# Editing a nanobody against a histidine phosphotransferase

The target was a histidine phosphotransferase from Betaproteobacteria, or possibly one domain of it.

Target sequence: MPHRSSKFKHFSPKAMLEDLMDSPEVVQNVLTYFISWQDDVAKELLSAADPADTLRLQRIAHSLRGTLAQLHADTGAQLASALELTCKQAATVPPSLPNDLHAELVAVANEANLYLQASKH

Starting nanobody sequence: QVQLQESGGGLVQPGGSLRLSCAASGSISGMLEVGWYRQAPGKQREQVATIQRDGTTNYADSVKGRFTISRDNAKNTVYLQMNSLKPEDTAVYYCNAMNEKSKYGLSVSWGQGTQVTVSS

All structures and effects on binding were predicted from computer-built interfaces, and none was measured.

Trial 1. The first edit changed the binder's valine 108 to histidine, at a CDR3 position that rested against target Leu20. Introducing it was predicted to lower binding sharply, so the starting design remained the reference, the best design so far. The variant could not be placed reliably on the target. A larger, more polar ring was probably a poor match for this hydrophobic contact.

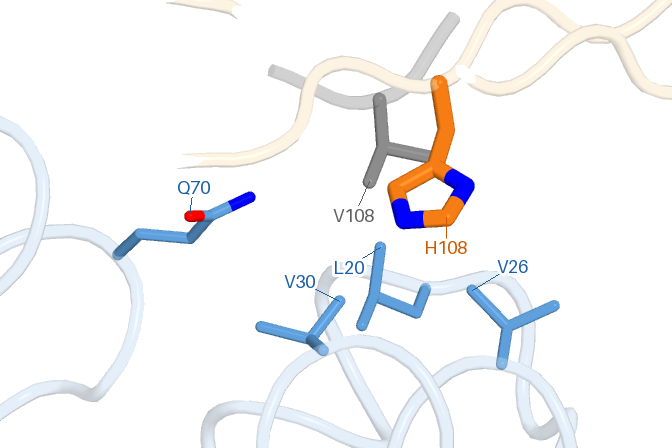
Valine 108 to histidine near target Leu20, Val26 and Val30, with the old side chain gray, the new one orange and target residues blue. Each close-up shows one of several predicted models, with close polar atoms joined by dashes; the description keeps to bonds found in a majority of the models.

Trial 2. Three CDR3 edits came together: tyrosine 104 to aspartate, leucine 106 to threonine and serine 107 to aspartate. Tyr104 had lain against target Trp37, Val41 and Glu44, hydrogen bonding to the last, and Leu106 against target Val30 and Tyr33. Both backbones bonded to target Thr67, while Ser107 only grazed target Gln70. In the prediction, the combination seemed to hurt binding badly, and it was dropped. No dependable binding position emerged. Losing hydrophobic surface and adding negative charge near target Glu44 were plausible causes, but no single edit could be blamed.

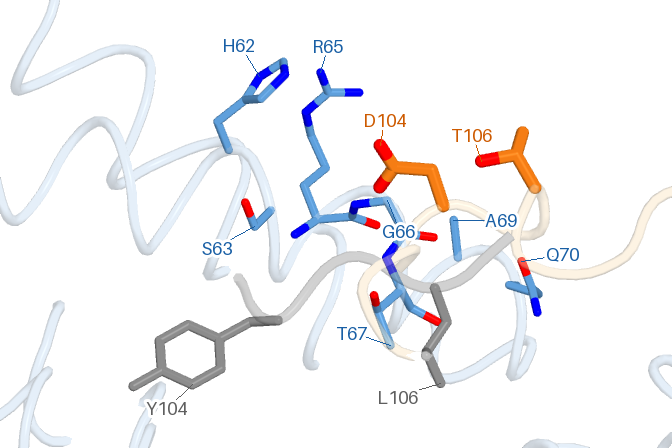
Tyrosine 104 to aspartate and leucine 106 to threonine, overlaid on the reference pose near target Ser63, Thr67 and Gln70.

Trial 3. In CDR1, changing glutamate 33 to serine replaced a residue that hydrogen bonded to target Asn29. Against the target, the serine form was predicted to perform on a par with the reference, and it was not kept. Ser33 found no lasting partner, but binder Gln44 gained a hydrogen bond to target Asp22, and the binder's Leu106 backbone gained one to target Gln70. The original bond was apparently dispensable or compensated for.

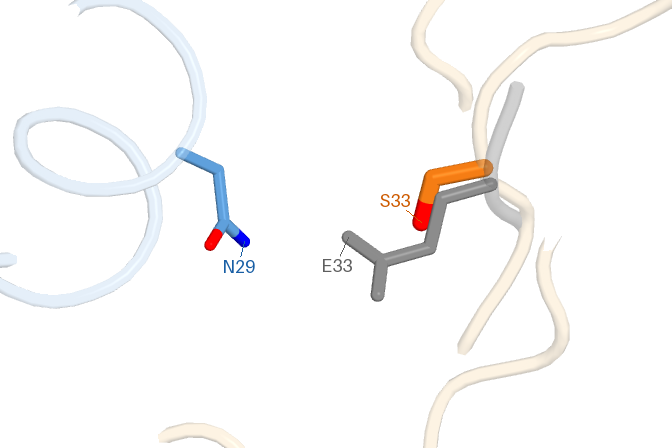
Glutamate 33 to serine beside target Asn29.

Trial 4. The edit was serine 102 to isoleucine in CDR3, where the serine hydrogen bonded to target Ser63. Introducing it was expected to leave binding about intact, and the reference stayed. Ile102 leaned on Ser63 instead, while binder Tyr104 lost its packing with target Glu44. This looked like a roughly even trade of polar contact for nonpolar contact.

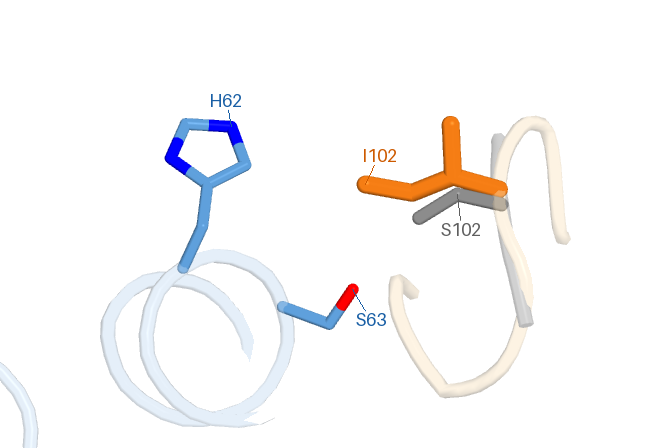
Serine 102 to isoleucine beside target His62 and Ser63.

Trial 5. Changing glutamate 33 to aspartate kept the charge but shortened the binder side chain that reached target Asn29. The edit seemed not to matter for predicted binding and was set aside. Asp33 only brushed Asn29. Elsewhere, binder Asn96 met target Val26, and binder Gln44 left target Pro24. As with serine, the result suggested that the bond to Asn29 was not essential.

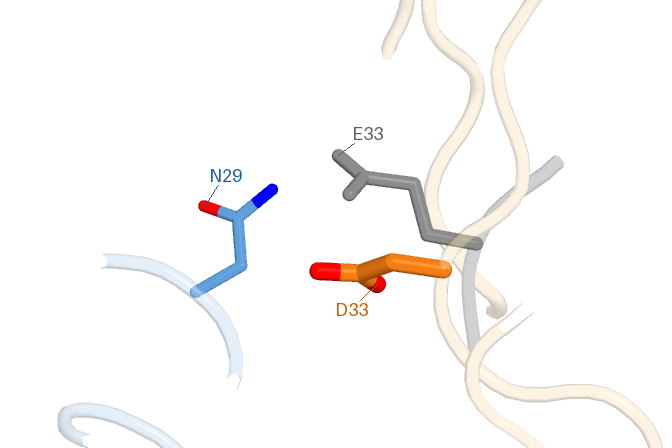
Glutamate 33 to aspartate beside target Asn29.

Trial 6. The CDR1 edit leucine 32 to threonine put a smaller, polar residue where leucine touched target Tyr33. The threonine form performed better in the prediction and became the reference. Thr32 itself held no steady contact. Binder Gln44 gained a hydrogen bond to target Asp22, and binder Tyr104 and Leu106 gained packing on target Ser63 and Asn29, respectively. Meanwhile, binder Met98 left target Val30, and binder Ser102 and Lys103 lost their bonds to Ser63. These mixed shifts did not clearly explain the gain.

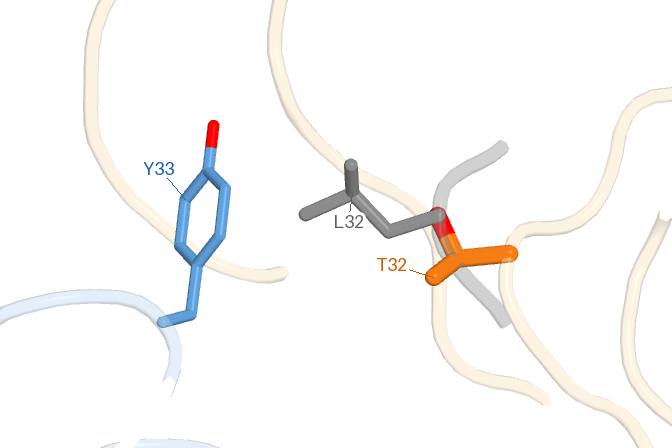
Leucine 32 to threonine beside target Tyr33.

Trial 7. With Thr32 carried forward, the edit was methionine 98 to isoleucine, at a CDR3 position lying against target Asn29. Introducing it lowered predicted binding, and it was not kept. Ile98 reached target Asn29, Val30 and Tyr33, and binder Thr32 and Glu33 also engaged Tyr33. However, framework residues Gln44 and Arg45 lost their hydrogen bonds to target Asp22. In this setting, the losses may have outweighed the added packing.

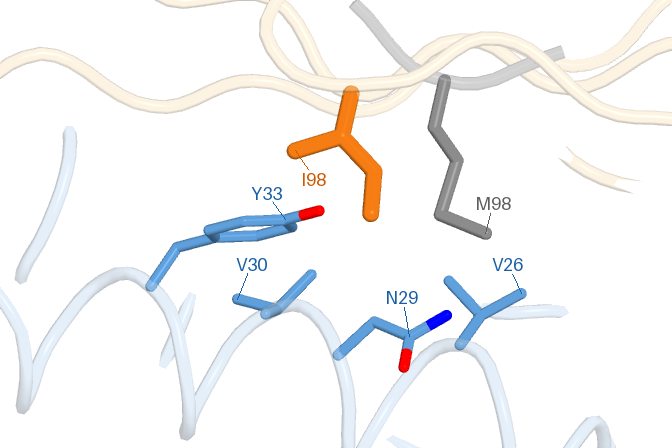
Methionine 98 to isoleucine among target Val26, Asn29, Val30 and Tyr33.

Trial 8. Changing tyrosine 104 to lysine replaced the binder ring that now sat against target Trp37, Val41 and Ser63. The edit seemed to hurt modelled binding severely, and the reference stood. No trustworthy arrangement of the complex was found. A flexible, charged chain probably could not replace a broad ring against tryptophan and valine, even with target Glu44 nearby.

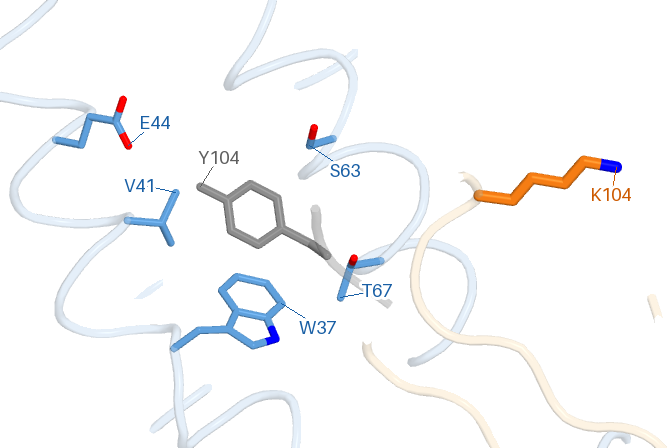
Tyrosine 104 to lysine, overlaid on the reference pose near target Trp37, Val41 and Glu44.

Trial 9. The edit tyrosine 104 to asparagine put a small, neutral amide in place of the same ring beside target Trp37, Val41 and Ser63. The asparagine form was predicted to perform far worse than the reference and was discarded. Asn104 hydrogen bonded to target His62 instead, and the framework lost its hold on target Asp22. New bonds elsewhere, to target Asn29 and Tyr33, apparently could not make up for the missing aromatic packing.

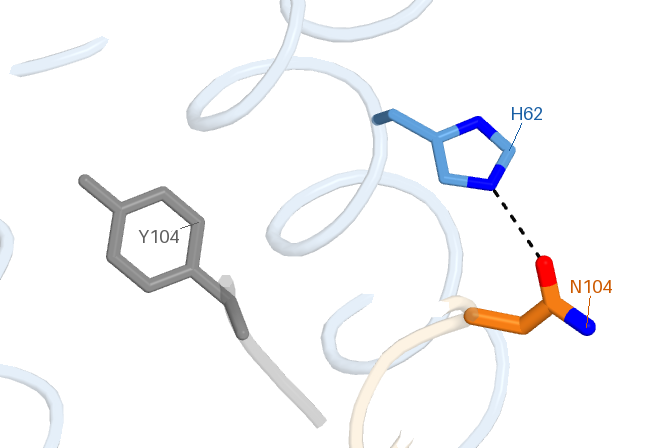
Tyrosine 104 to asparagine near target His62, with the old binder overlaid on the new pose.

Trial 10. Changing leucine 106 to phenylalanine enlarged a binder residue that touched target Asn29, Val30 and Tyr33 and bonded through its backbone to target Gln70. Introducing it was predicted to lower binding greatly, so leucine stayed. Phe106 kept the backbone bond and contacted target Val30, Tyr33, Phe34, Trp37 and Thr67. However, binder Tyr104 lost its packing on Trp37, and the framework bonds to target Asp22 disappeared. The new ring may have won its contacts by displacing a more valuable neighbor.

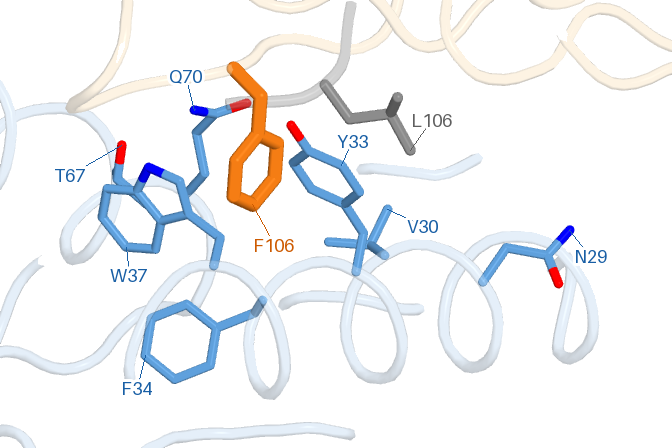
Leucine 106 to phenylalanine among target Val30, Tyr33, Phe34 and Trp37.

Trial 11. The edit leucine 106 to isoleucine kept the size but moved the branch point of the side chain lying on target Asn29, Val30 and Tyr33. It seemed to hurt computed binding and was rejected. Ile106 retained the backbone bond to target Gln70 but packed only against Tyr33. Together with the phenylalanine result, this suggested that the site depended on shape as well as hydrophobicity.

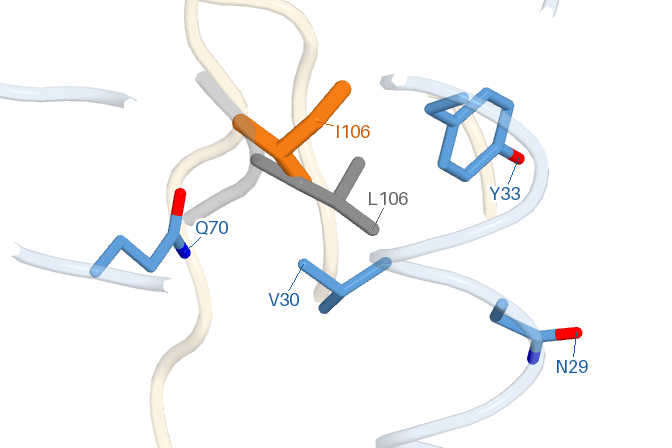
Leucine 106 to isoleucine among target Asn29, Val30, Tyr33 and Gln70.

Trial 12. The binder's next edit was valine 108 to tyrosine, where valine nestled against target Leu20 and Val26. The tyrosine form performed far worse than the reference in the prediction and was dropped. Its position on the target was too uncertain to assign contacts. Since histidine had fared similarly, the space probably suited a compact aliphatic group better than a ring.

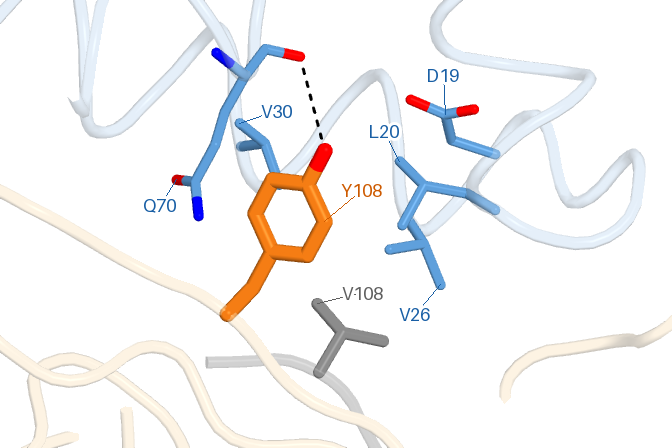
Valine 108 to tyrosine near target Leu20, Val26 and Val30.

Trial 13. Three binder edits were combined: threonine 32 to leucine, methionine 98 to isoleucine and serine 102 to leucine. Met98 had touched target Asn29, while the other two had no stable partner. Introducing them raised predicted binding, and all three entered the new reference. The restored Leu32 packed against target Tyr33 and made a backbone hydrogen bond to it, Ile98 covered target Asn29, Val30 and Tyr33, and Leu102 skimmed target His62 and Ser63. Binder Glu33 also bonded to Tyr33 and binder Gln47 to Asn29, although the framework contacts with target Asp22 were lost. Because Ile98 alone had been unfavorable alongside Thr32, its value may have depended on Leu32 helping to enclose Tyr33, but the edits' separate contributions remained unknown.

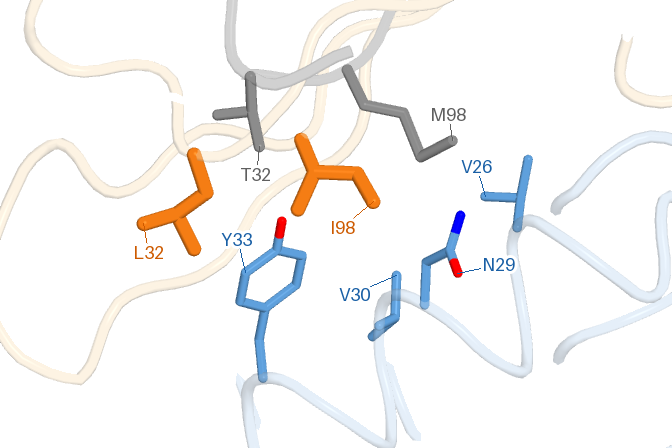
Methionine 98 to isoleucine and threonine 32 to leucine near target Asn29, Val30 and Tyr33.

Trial 14. In CDR3, changing glutamate 100 to tyrosine altered a residue in only faint contact with target Trp37. The edit seemed to hurt predicted binding badly and was not kept. Tyr100 settled against Trp37, but binder Tyr104 lost its packing on both Trp37 and target Val41, and binder Leu32 lost its backbone bond to target Tyr33. As with Phe106, an added ring appeared to compete with Tyr104.

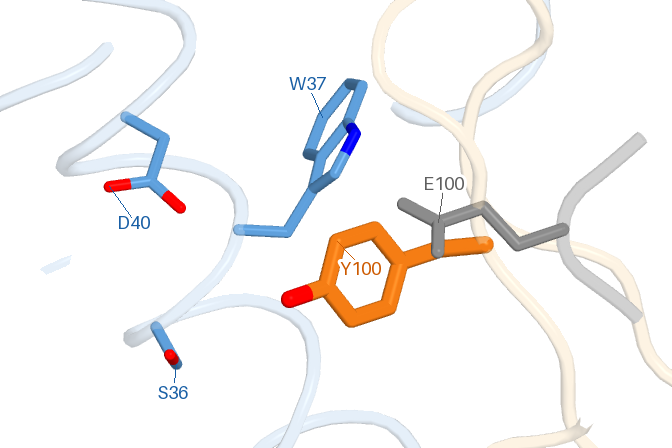
Glutamate 100 to tyrosine near target Ser36, Trp37 and Asp40.

Trial 15. The edit serine 107 to arginine placed a long, positive side chain where the binder had just grazed target Gln70. The arginine form was computed to perform about as well as the reference, which was retained. Arg107 made only glancing contact with target Gly66, Thr67 and Gln70, suggesting that this side chain contributed little to the interface.

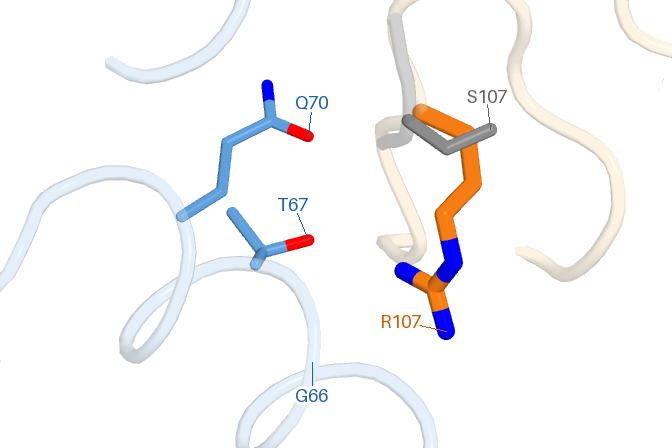
Serine 107 to arginine near target Gly66, Thr67 and Gln70.

Trial 16. Changing glycine 105 to leucine added a side chain at a CDR3 position that lightly touched target Trp37, Ser63 and Thr67. Introducing it was predicted to raise binding, and the variant became the reference. Leu105 lay against target Ser63 and Gly66, and the binder's Leu106 backbone regained its hydrogen bond to target Gln70. Glycine leaves a hollow on a helix surface, and leucine plausibly filled the one at Gly66 without crowding binder Tyr104.

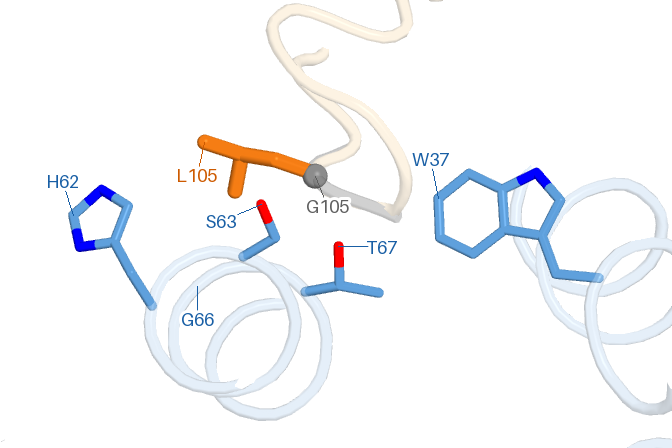
Glycine 105 to leucine among target Trp37, Ser63, Gly66 and Thr67.

Trial 17. The CDR1 edit glycine 30 to serine changed a residue with no persistent target contact. It seemed not to matter for predicted binding and was not carried forward. Ser30 likewise found no partner, probably because it lay too far from the target.

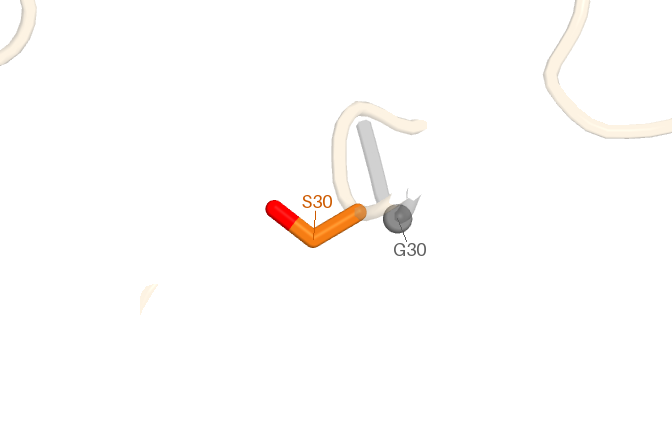
Glycine 30 to serine, with no target residue near enough to be drawn.

The best design overall came from trial 16. It differed from the start by methionine 98 to isoleucine, serine 102 to leucine and glycine 105 to leucine, since position 32 had returned to leucine. It was predicted to bind far better than the starting design, with a confidently modelled interface.

Final nanobody sequence: QVQLQESGGGLVQPGGSLRLSCAASGSISGMLEVGWYRQAPGKQREQVATIQRDGTTNYADSVKGRFTISRDNAKNTVYLQMNSLKPEDTAVYYCNAINEKLKYLLSVSWGQGTQVTVSS

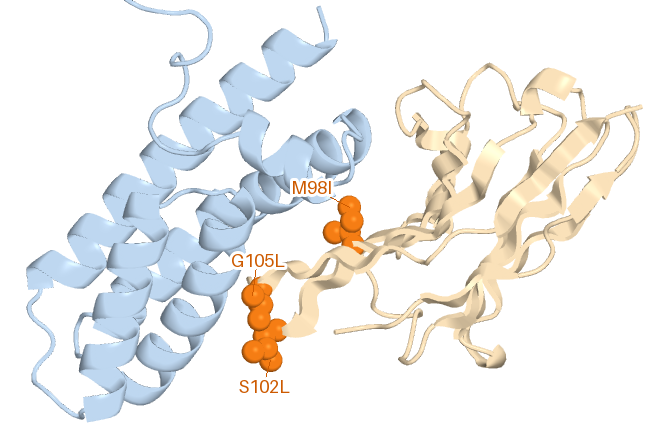
The final complex, with the target pale blue, the binder pale orange and side chains that differ from the start as orange spheres.

Against this target, the predictions favored a CDR3 with closely fitted hydrophobic side chains. They preferred tyrosine at 104, which packed on target Trp37 and Val41 and hydrogen bonded to target Glu44. Beside it, they favored leucine at 105 over target Ser63 and Gly66, leucine at 106 against target Tyr33, Trp37 and Thr67, and a compact valine at 108 on target Leu20. Binder Leu32 and Ile98 flanked target Tyr33 and were favored as a set with Leu102.

The modelled interface also included a salt bridge from binder Lys103 to target Glu44, and framework contacts from Tyr37, Gln44, Arg45, Gln47 and Trp110 to the target stretch from Met21 to Asn29, although none of these was edited. Binder positions 30, 33, 102 and 107 tolerated the single edits tried. The predictions disfavored polar or charged replacements for the ring at 104, a bulkier or differently branched residue at 106, rings at 108, and added aromatics at 100 or 106 that appeared to compete with Tyr104 for target Trp37.